# Designing a minibinder against a DUF1492 protein

The target is a DUF1492 domain-containing protein from Oscillospiraceae, and the sequence used may represent just one domain. Its binding site is a largely helical surface, with hydrophobic side chains bordered by polar and charged ones.

Target sequence: MTAKDFLNQAYLLDQRIKSKSEQIQSLNELATSCTATMTGMPHNPNRGTSRMADAVCKIIDLQNEIASDMDRLVQIKKDIVDVISKVEDVELRILLEQRYLCGATWEEITMNLYHNRRWIFRLHDKALDAVQQILDGNERSH

The starting binder has 73 residues, forming two helices joined by a loop: DESEEELREQLLELLRLLMAYARAQLRLREALRGGGAYTEERVDGFRRELEPLERAFEEAIEAHRREAARAAQ

This is the structural model for those sequences.
Amino acid sequence: MTAKDFLNQAYLLDQRIKSKSEQIQSLNELATSCTATMTGMPHNPNRGTSRMADAVCKIIDLQNEIASDMDRLVQIKKDIVDVISKVEDVELRILLEQRYLCGATWEEITMNLYHNRRWIFRLHDKALDAVQQILDGNERSH
Amino acid sequence: DESEEELREQLLELLRLLMAYARAQLRLREALRGGGAYTEERVDGFRRELEPLERAFEEAIEAHRREAARAAQ
């Protein structure tokens, strides 16, 4: 696994959780708008109830998926914190913490560390190399 | 009729419980994103808060499935 892939795991999983949460909100809005069925096309008065039941089932599935993703996210964040803590250079460690744990933008990081953008990207490359060496060492000690 | 209204009320209650659970999950997500002190105690606190709602969801879902199966016979 590359250092970049390793460091981005929490972000990607958080984005999956966000997407599923948005789907749950959309399903709730659909289900609540159908509580008083407004259509005359179905002759069965249970059409709105059936759509609500379908929405409820989909929400349950999504919430179970989110629970599993949350468990994984907690572990991934612990692993990332542990690896970053092994980076000896203080400035590289701070950059990694701001970028991958706090979610700072590159603009925020340039201001916080008092460097121009080009310098920050060079520090980031060095930080990725340091993380990669730690990851490679972990695999060899298996 | 009366059985239809009872089923609708059960589904509305399920939906309310599910949305309470979703709000609790969002609180946990925001805690994980915050970057401040994050402890397993806070995670456990959220899970303890969710556990009774999850049990209520499971019981209500099973009751709904049994009613749907009986209606199909």
């Amino acid at each position: 696994m590359t250092a970049k892939d390793f460091l981005n795991q929490a972000y990607l999983l958080d984005q999956r959780i966000k997407s599923k949460s948005e789907q749950i909100q959309s399903l709730n809005e659909l289900a609540t708008s159908c509580t008083a069925t407004m259509t005359g096309m179905p002759h069965n008065p249970n059409r709105g109830t059936s759509r609500m039941a379908d929405a409820v089932c989909k929400i349950i599935d999504l919430q179970n998926e989110i629970a599993s993703d949350m468990d994984r996210l907690v572990q991934i964040k612990k692993d990332i914190v542990d690896v970053i803590s092994k980076v000896e250079d203080v400035e590289l460690r701070i950059l990694l913490e701001q970028r991958y744990l706090c979610g700072a933008t590159w603009e925020e990081i340039t201001m916080n560390l008092y460097h121009n953008r080009r310098w920050i990207f060079r520090l980031h490359d060095k930080a990725l190399d340091a993380v990669q060496q730690i990851l490679d060492g972990n695999e060899r000690s298996h | 009729d009366e059985s239809e209204e009872e089923l609708r009320e059960q589904l509305l209650e399920l939906l309310r419980l599910l949305m309470a659970y979703a709000r609790a999950q969002l609180r946990l997500r925001e805690a994980l994103r915050g970057g401040g002190a994050y402890t397993e105690e806070r995670v456990d606190g959220f899970r303890r808060e969710l556990e009774p709602l999850e049990r209520a969801f499971e019981e209500a879902i099973e009751a709904h499935r049994r009613e749907a199966a009986r209606a199909a016979q």

Nothing here is measured in a laboratory; all structures and binding effects are computational predictions. Each step changes the incumbent, the best design so far, and is compared with it. Residues belong to the binder unless marked as the target's.

## The first helix and its surroundings

Glu4 rests against target Pro45 and Asn46, while Glu40 forms a salt bridge with target Lys78. How do Glu4→Met and Glu40→Asp affect the thermodynamic favourability of binding?

It is predicted to fall sharply, so the starting design stays. The variant has no reliable pose, leaving no contacts to explain the loss.

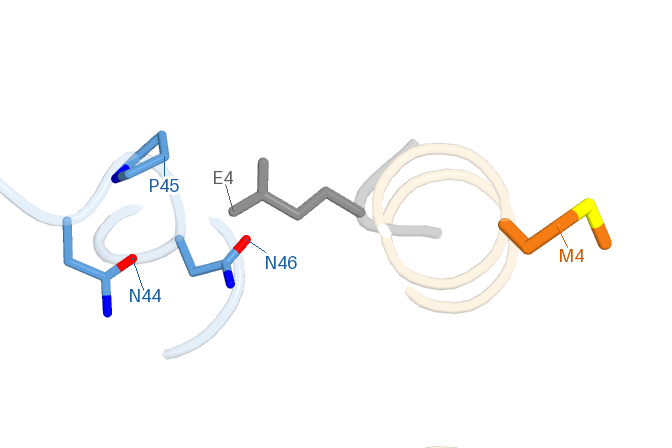
Glu4→Met, overlaid on the earlier pose near target Pro45 and Asn46, with the old side chain gray, the new one orange and target residues blue. Only one of the repeated predictions is pictured each time, with dashes for its possible hydrogen bonds; the text counts only contacts that most of the models share.

Leu15 touches target Val56, Leu18 lies against target Val56, Ile59, Ile60 and Gln63, and Glu54 has no stable partner. What is the binding consequence of Leu15→His, Leu18→Ala and Glu54→Lys?

Predicted binding is enhanced, making this the incumbent. His15 hydrogen-bonds to target Asn28 and packs against target Ala31, Met52 and Val56. Ala18 keeps only a backbone hydrogen bond to target Gln63, and Lys54 has no steady partner. Histidine plausibly suits this mixed polar and hydrophobic patch, though its contribution is not isolated.

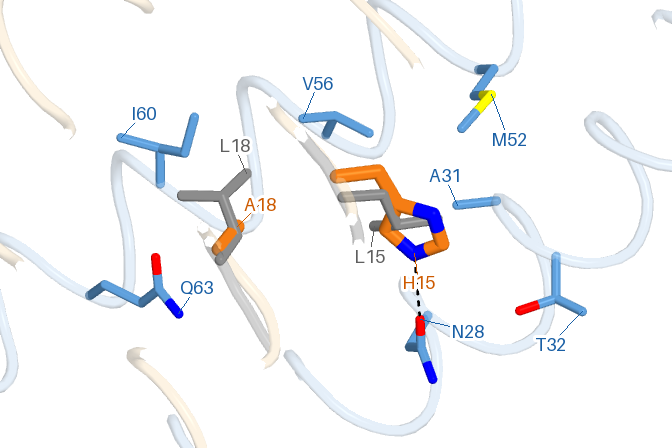
Leu15→His and Leu18→Ala beside target Asn28, Met52, Val56 and Gln63.

Leu12 meets target Thr35, Met38 and Met52, Leu28 meets target Met70, and His64 makes no lasting contact. How would you describe the impact of Leu12→Met, Leu28→Phe and His64→Phe?

Positive, by prediction, and all three carry forward. Met12 keeps target Thr35 and Met38, Phe28 keeps target Met70, and Phe64 grazes target Ala53. Met19 also gains target Ile59, and Tyr38 gains target Lys78. Better hydrophobic fit may be responsible.

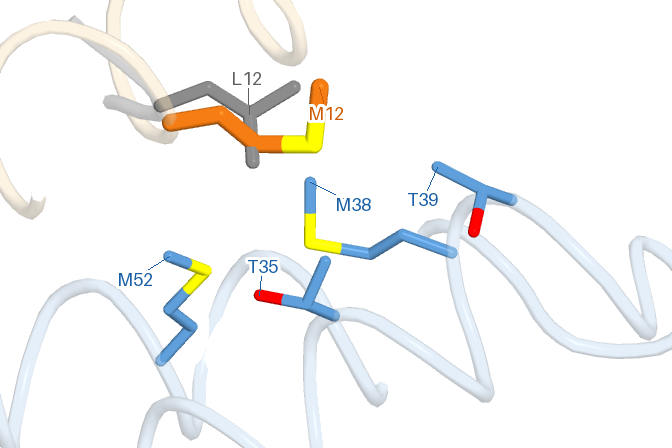
Leu12→Met among target Thr35, Met38, Thr39 and Met52.

Leu14 covers target Val56 and Ile60, and Phe28 sits on target Met70. What do Leu14→Val and Phe28→Ala do to binding?

They impair modelled binding and are dropped. Both smaller side chains only brush their partners, probably leaving hydrophobic surface poorly covered.

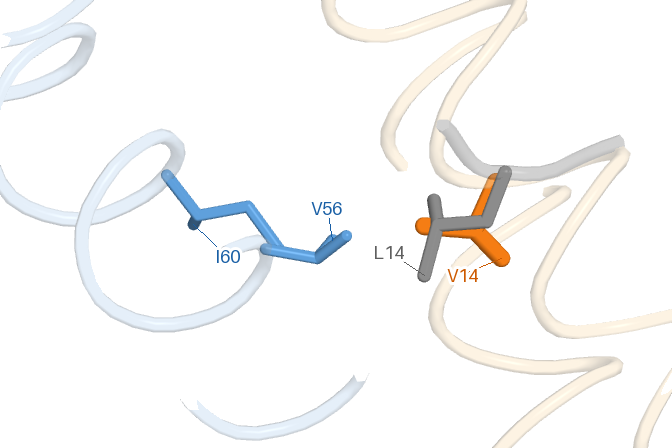
Leu14→Val opposite target Val56 and Ile60.

## Polar contacts and the packing beside them

His15 hydrogen-bonds to target Asn28, Arg33 pairs with target Asp14, and Ile61 touches target Ile60. How does the favourability of binding respond to His15→Phe, Arg33→Tyr and Ile61→Met?

It goes down steeply in the prediction, and the incumbent stands. All three replacements still pack, but the hydrogen bond and salt bridge vanish, as does Met19's contact with target Ile59. Packing alone apparently cannot replace those polar interactions.

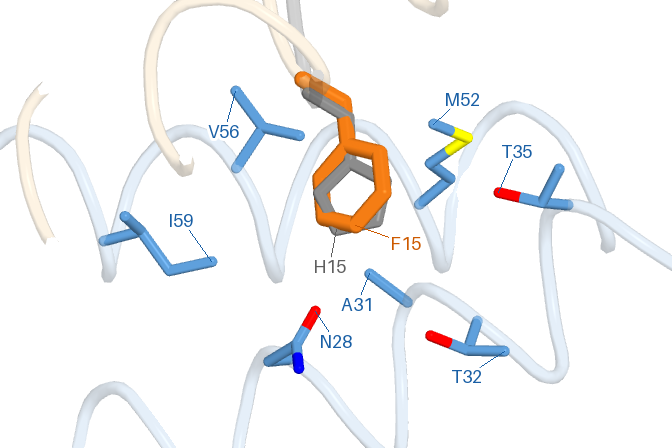
His15→Phe near target Asn28, Ala31, Met52 and Val56.

Tyr21 leans on target Gln63 and Val43 on target Val74. Arg29 forms a salt bridge with target Asp14 and touches target Ile17, Lys18 and Met70. What follows from Tyr21→Asn, Arg29→His and Val43→Leu?

Computed binding is reduced, so none is kept. Asn21 adds a hydrogen bond to target Gln63, and Leu43 retains its partner. His29 trades the salt bridge for a hydrogen bond and loses target Met70. Losing the ring at position 21 may matter, but the contacts single out no cause.

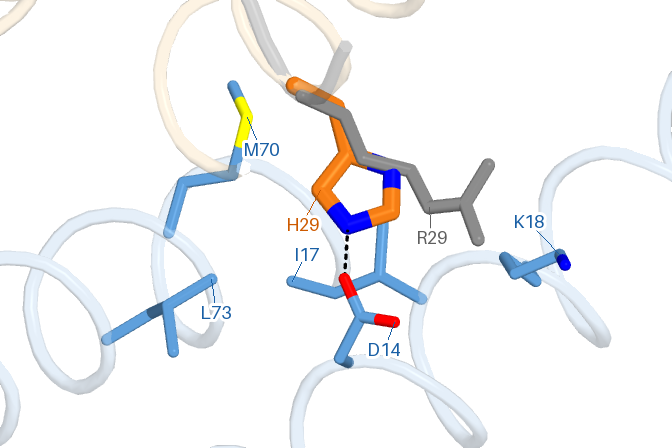
Arg29→His beside target Asp14, Ile17, Lys18 and Met70.

Leu14 packs against target Val56 and Ile60, and Met19 against target Ile24, Asn28 and Ile59. What impact do Leu14→Phe and Met19→Gln have?

A strongly negative one is predicted, and both are discarded. Phe14 adds target Ile59, but Gln19 only skims target Asn28. The pose shifts, and Leu11 loses target Thr49 and Ala53. The ring may be too bulky, or glutamine too polar for methionine's hydrophobic neighbours.

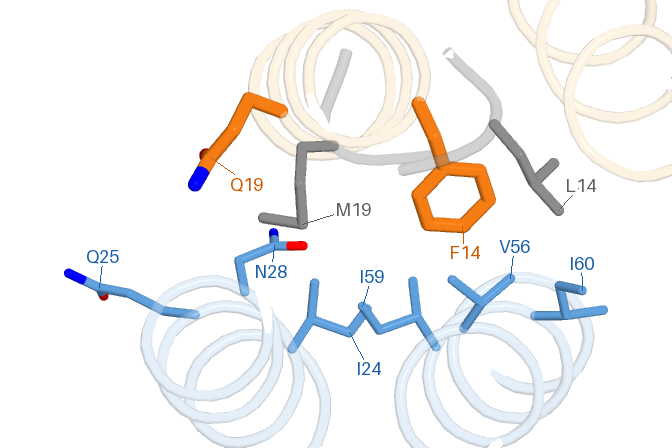
Leu14→Phe and Met19→Gln around target Ile24, Asn28, Val56, Ile59 and Ile60.

Ala22 lightly touches target Ile24 and Gln63, while Leu14 rests on target Val56 and Ile60, and Phe28 on target Met70. What do Leu14→Ala, Ala22→Gly and Phe28→Ile do?

They weaken predicted binding, leaving the incumbent in place. Ala14 has no steady contact, Gly22 grazes only target Gln63, and Ile28 still reaches target Met70. Lost packing at position 14 is a likely contributor, and glycine may loosen the helix.

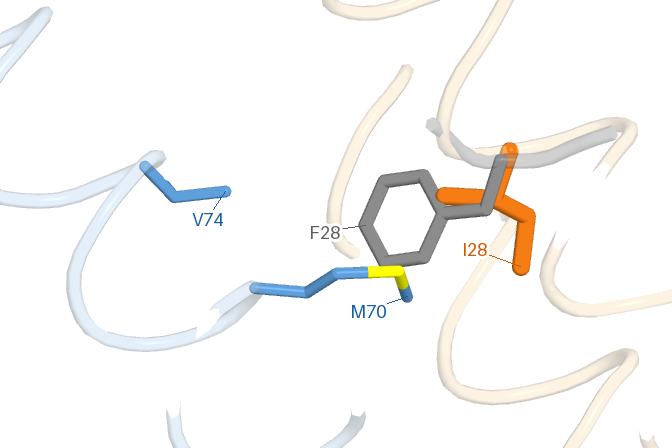
Phe28→Ile near target Met70 and Val74.

His15 links target Asn28 with target Ala31, Met52 and Val56. Leu32 contacts target Met70, Leu73 and Val74, and its backbone hydrogen-bonds to target Lys77. Does binding become more or less favourable with His15→Asn and Leu32→Ile?

Much less, according to the prediction, so neither survives. Both hydrogen bonds persist, but Asn15 packs only against target Val56, and Ile32 exchanges packing on target Met70 for target Lys77. Together with the phenylalanine variant, this suggests that position 15 benefits from combining a ring with hydrogen bonding.

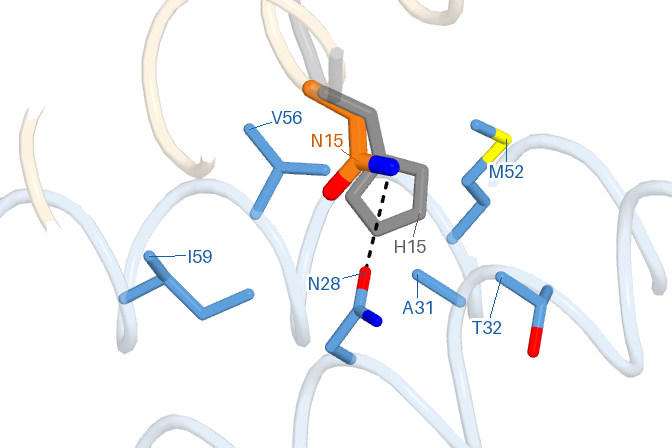
His15→Asn facing target Asn28, Ala31, Met52 and Val56.

## The loop, second helix and neighbouring contacts

Gly35, in the loop, brushes target Leu101 and Cys102. Val43 touches target Val74, and Phe64 grazes target Ala53. What is the consequence of Gly35→Ala, Val43→Pro and Phe64→Met?

Binding is expected to decline, and the changes are set aside. None of the new residues holds a steady contact. Arg42 replaces Arg47 as the partner of target Asp71, and Lys54 replaces Phe57 and Ile61 against target Ile60. Proline may distort the second helix, which would explain this rearrangement.

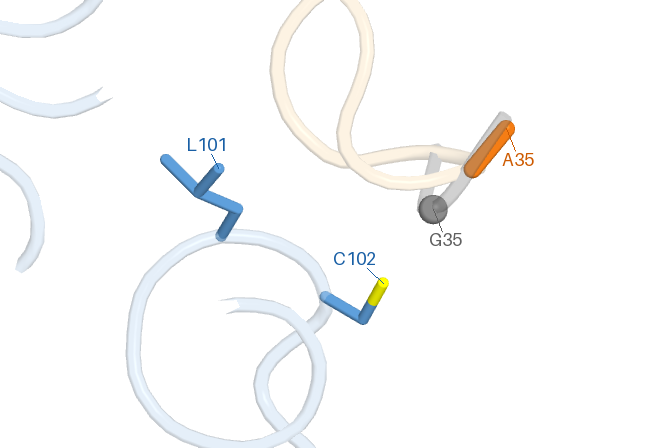
Gly35→Ala near target Leu101 and Cys102.

Tyr21 lies against target Gln63, and Phe57 against target Ile60. Gln25 hydrogen-bonds to the backbone of target Gln63 and touches target Ile66. How would you rate Tyr21→Lys, Gln25→Ser and Phe57→Tyr?

Their predicted impact is negative, and the incumbent remains. Lys21 and Tyr57 keep their partners. Ser25 hydrogen-bonds to target Gln63 but misses target Ile66, and Ala18 loses its backbone bond. The shorter serine may support this region less well.

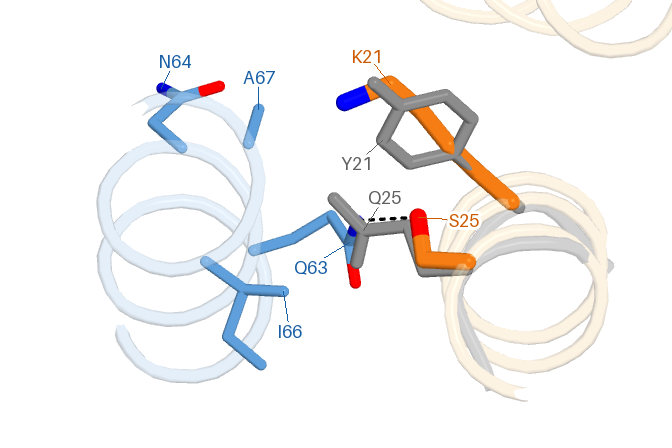
Gln25→Ser and Tyr21→Lys around target Gln63 and Ile66.

Glu4 now just reaches target Asn46, and Gly35 skims target Leu101 and Cys102. What do Glu4→His and Gly35→Ala do to binding?

They leave it essentially unchanged in the model and are not adopted. His4 packs against and hydrogen-bonds to target Asn46, while Ala35 brushes target Cys102. An exposed hydrogen bond may gain little over bonding to water. Alanine also looks tolerable at position 35, pointing to its companions for the earlier loss.

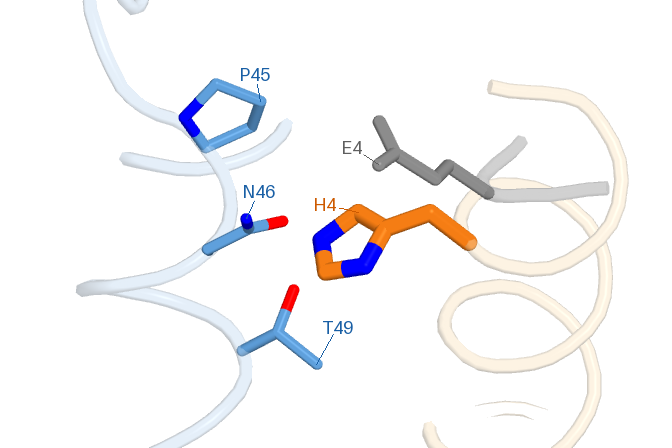
Glu4→His near target Pro45, Asn46 and Thr49.

Ala22 grazes target Ile24 and Gln63, and Phe57 packs against target Ile60. How is the favourability of binding affected by Ala22→Ser and Phe57→Leu?

It is predicted to rise, giving a new incumbent. Ser22 adds a faint touch on target Gln25, and Leu57 keeps target Ile60. Such similar contacts do not explain the gain.

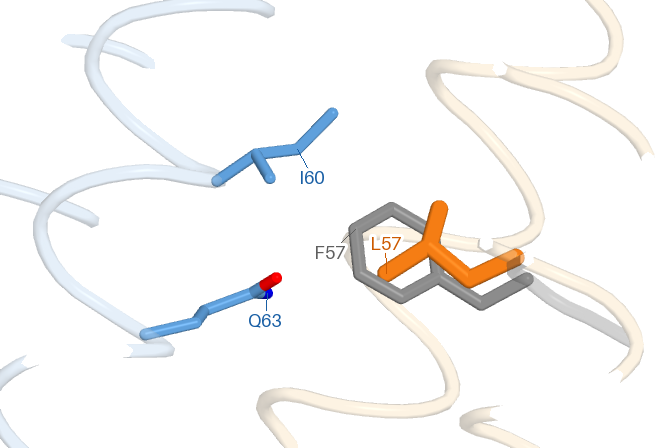
Phe57→Leu beside target Ile60 and Gln63.

## The charged rim

Gln25 contacts target Gln63 and Ile66, and Phe28 covers target Met70 and Val74. Arg29 pairs with target Asp14 and touches target Ile17 and Lys18. What results from Gln25→Val, Phe28→Met and Arg29→Glu?

Predicted binding is greatly reduced, and all three are rejected. Val25 loses the hydrogen bond, Met28 keeps only target Met70, and Glu29 brings negative charge close to target Asp14. Leu32 also loses target Leu73 and Val74. Repulsion and lost packing probably compound each other.

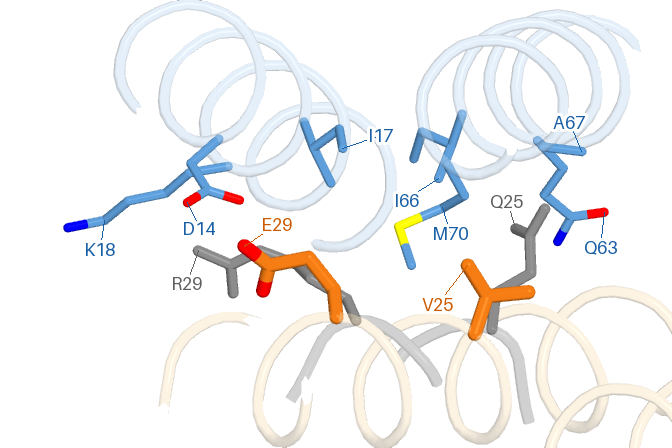
Arg29→Glu and Gln25→Val near target Asp14, Ile17, Gln63, Ile66 and Met70.

Arg29 has its salt bridge to target Asp14, while Ala37 has no regular partner. What is the impact of Arg29→Ala and Ala37→Gly?

Negligible, by prediction, so the incumbent holds. Ala29 touches target Met70, Gly37 remains free, and Ser22 gains a hydrogen bond to target Gln63. The salt bridge seems dispensable, perhaps because Arg33 also pairs with target Asp14.

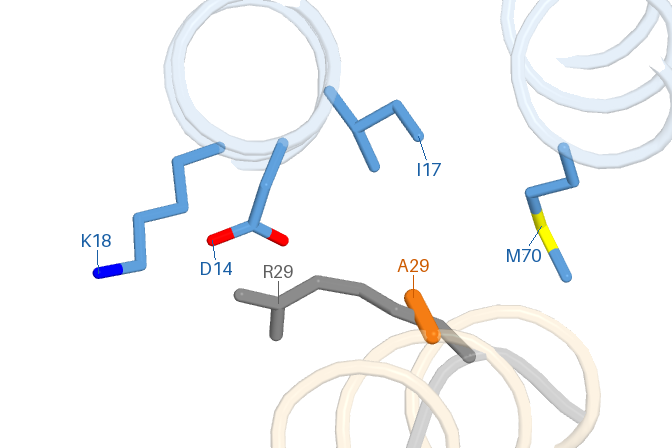
Arg29→Ala near target Asp14, Ile17, Lys18 and Met70.

Glu4 has no steady contact here, Glu40 pairs with target Lys78, and Lys54 hydrogen-bonds to target Asn64. What do Glu4→Tyr, Glu40→Gln and Lys54→His do?

Computed binding stays about level, and they are not retained. Tyr4 meets target Asn46, Gln40 hydrogen-bonds to target Lys78, and His54 only brushes target Asn64. Position 40 apparently needs no charge, although glutamine preserves a reach that aspartate lacks.

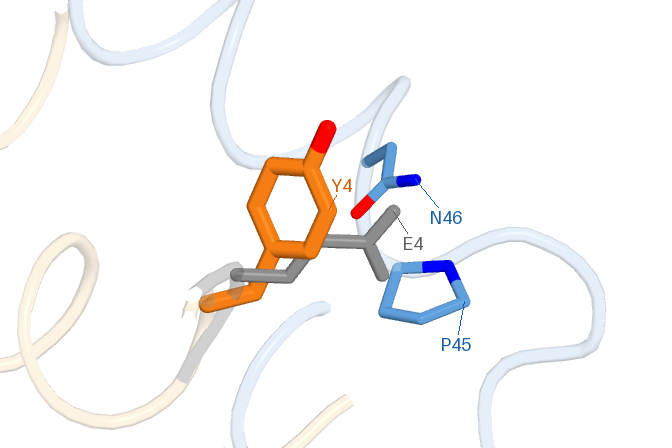
Glu4→Tyr beside target Pro45 and Asn46.

Tyr21 touches target Gln63, Arg29 contacts target Asp14, Ile17 and Lys18, and Tyr38 lies on target Val74 and Lys77. How does favourability respond to Tyr21→Phe, Arg29→Met and Tyr38→Ile?

It is predicted to be largely unaffected, and the incumbent stays. Phe21 keeps target Gln63, Met29 packs against target Ile17 and Met70, and Ile38 has no stable contact. Tyr21's hydroxyl and Tyr38's packing appear expendable, unless gains elsewhere mask their loss.

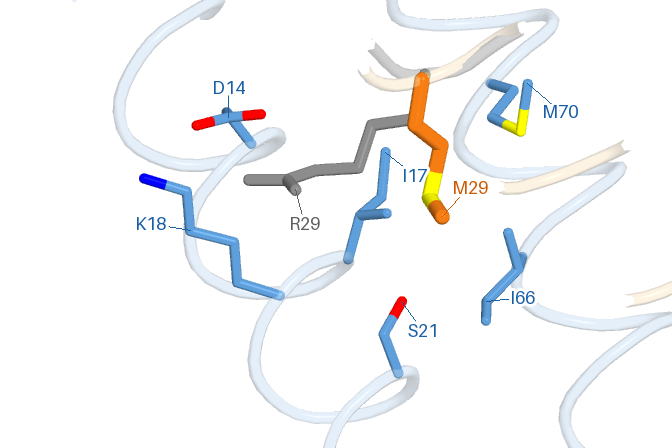
Arg29→Met among target Asp14, Ile17, Lys18 and Met70.

## What the target wants

The best design carries Leu12→Met, Leu15→His, Leu18→Ala, Ala22→Ser, Leu28→Phe, Glu54→Lys, Phe57→Leu and His64→Phe. Its modelled interface is confident, and its predicted binding is far better than the starting design's.

Final sequence: DESEEELREQLMELHRLAMAYSRAQLRFREALRGGGAYTEERVDGFRRELEPLKRALEEAIEAFRREAARAAQ

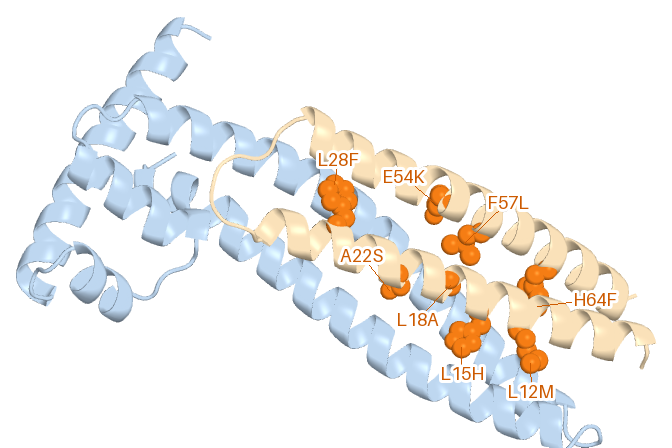
The whole final complex, with the target pale blue, the binder pale orange and side chains that differ from the start as orange spheres.

Every step combines changes, so preferences at single positions remain inferences. The predictions favor a first helix with fitted hydrophobic side chains: Leu11 and Met12 near target Met52 and Met38, Leu14 over target Val56 and Ile60, Met19 against target Ile24 and Ile59, and Phe28 and Leu32 along target Met70, Leu73 and Val74. Leu57 and Ile61 support this from the second helix.

Among the polar contacts, they favor histidine at position 15, which both packs and bonds to target Asn28, and Gln25 with an aromatic residue at 21 beside target Gln63. Arg33 and Arg47 supply salt bridges to target Asp14 and Asp71. Positions 4, 29, 38 and 40 appear to allow some freedom.

The predictions argue against shrinking or enlarging Leu14, making Met19 polar, shrinking Phe28, placing proline in the second helix, or bringing negative charge up to target Asp14.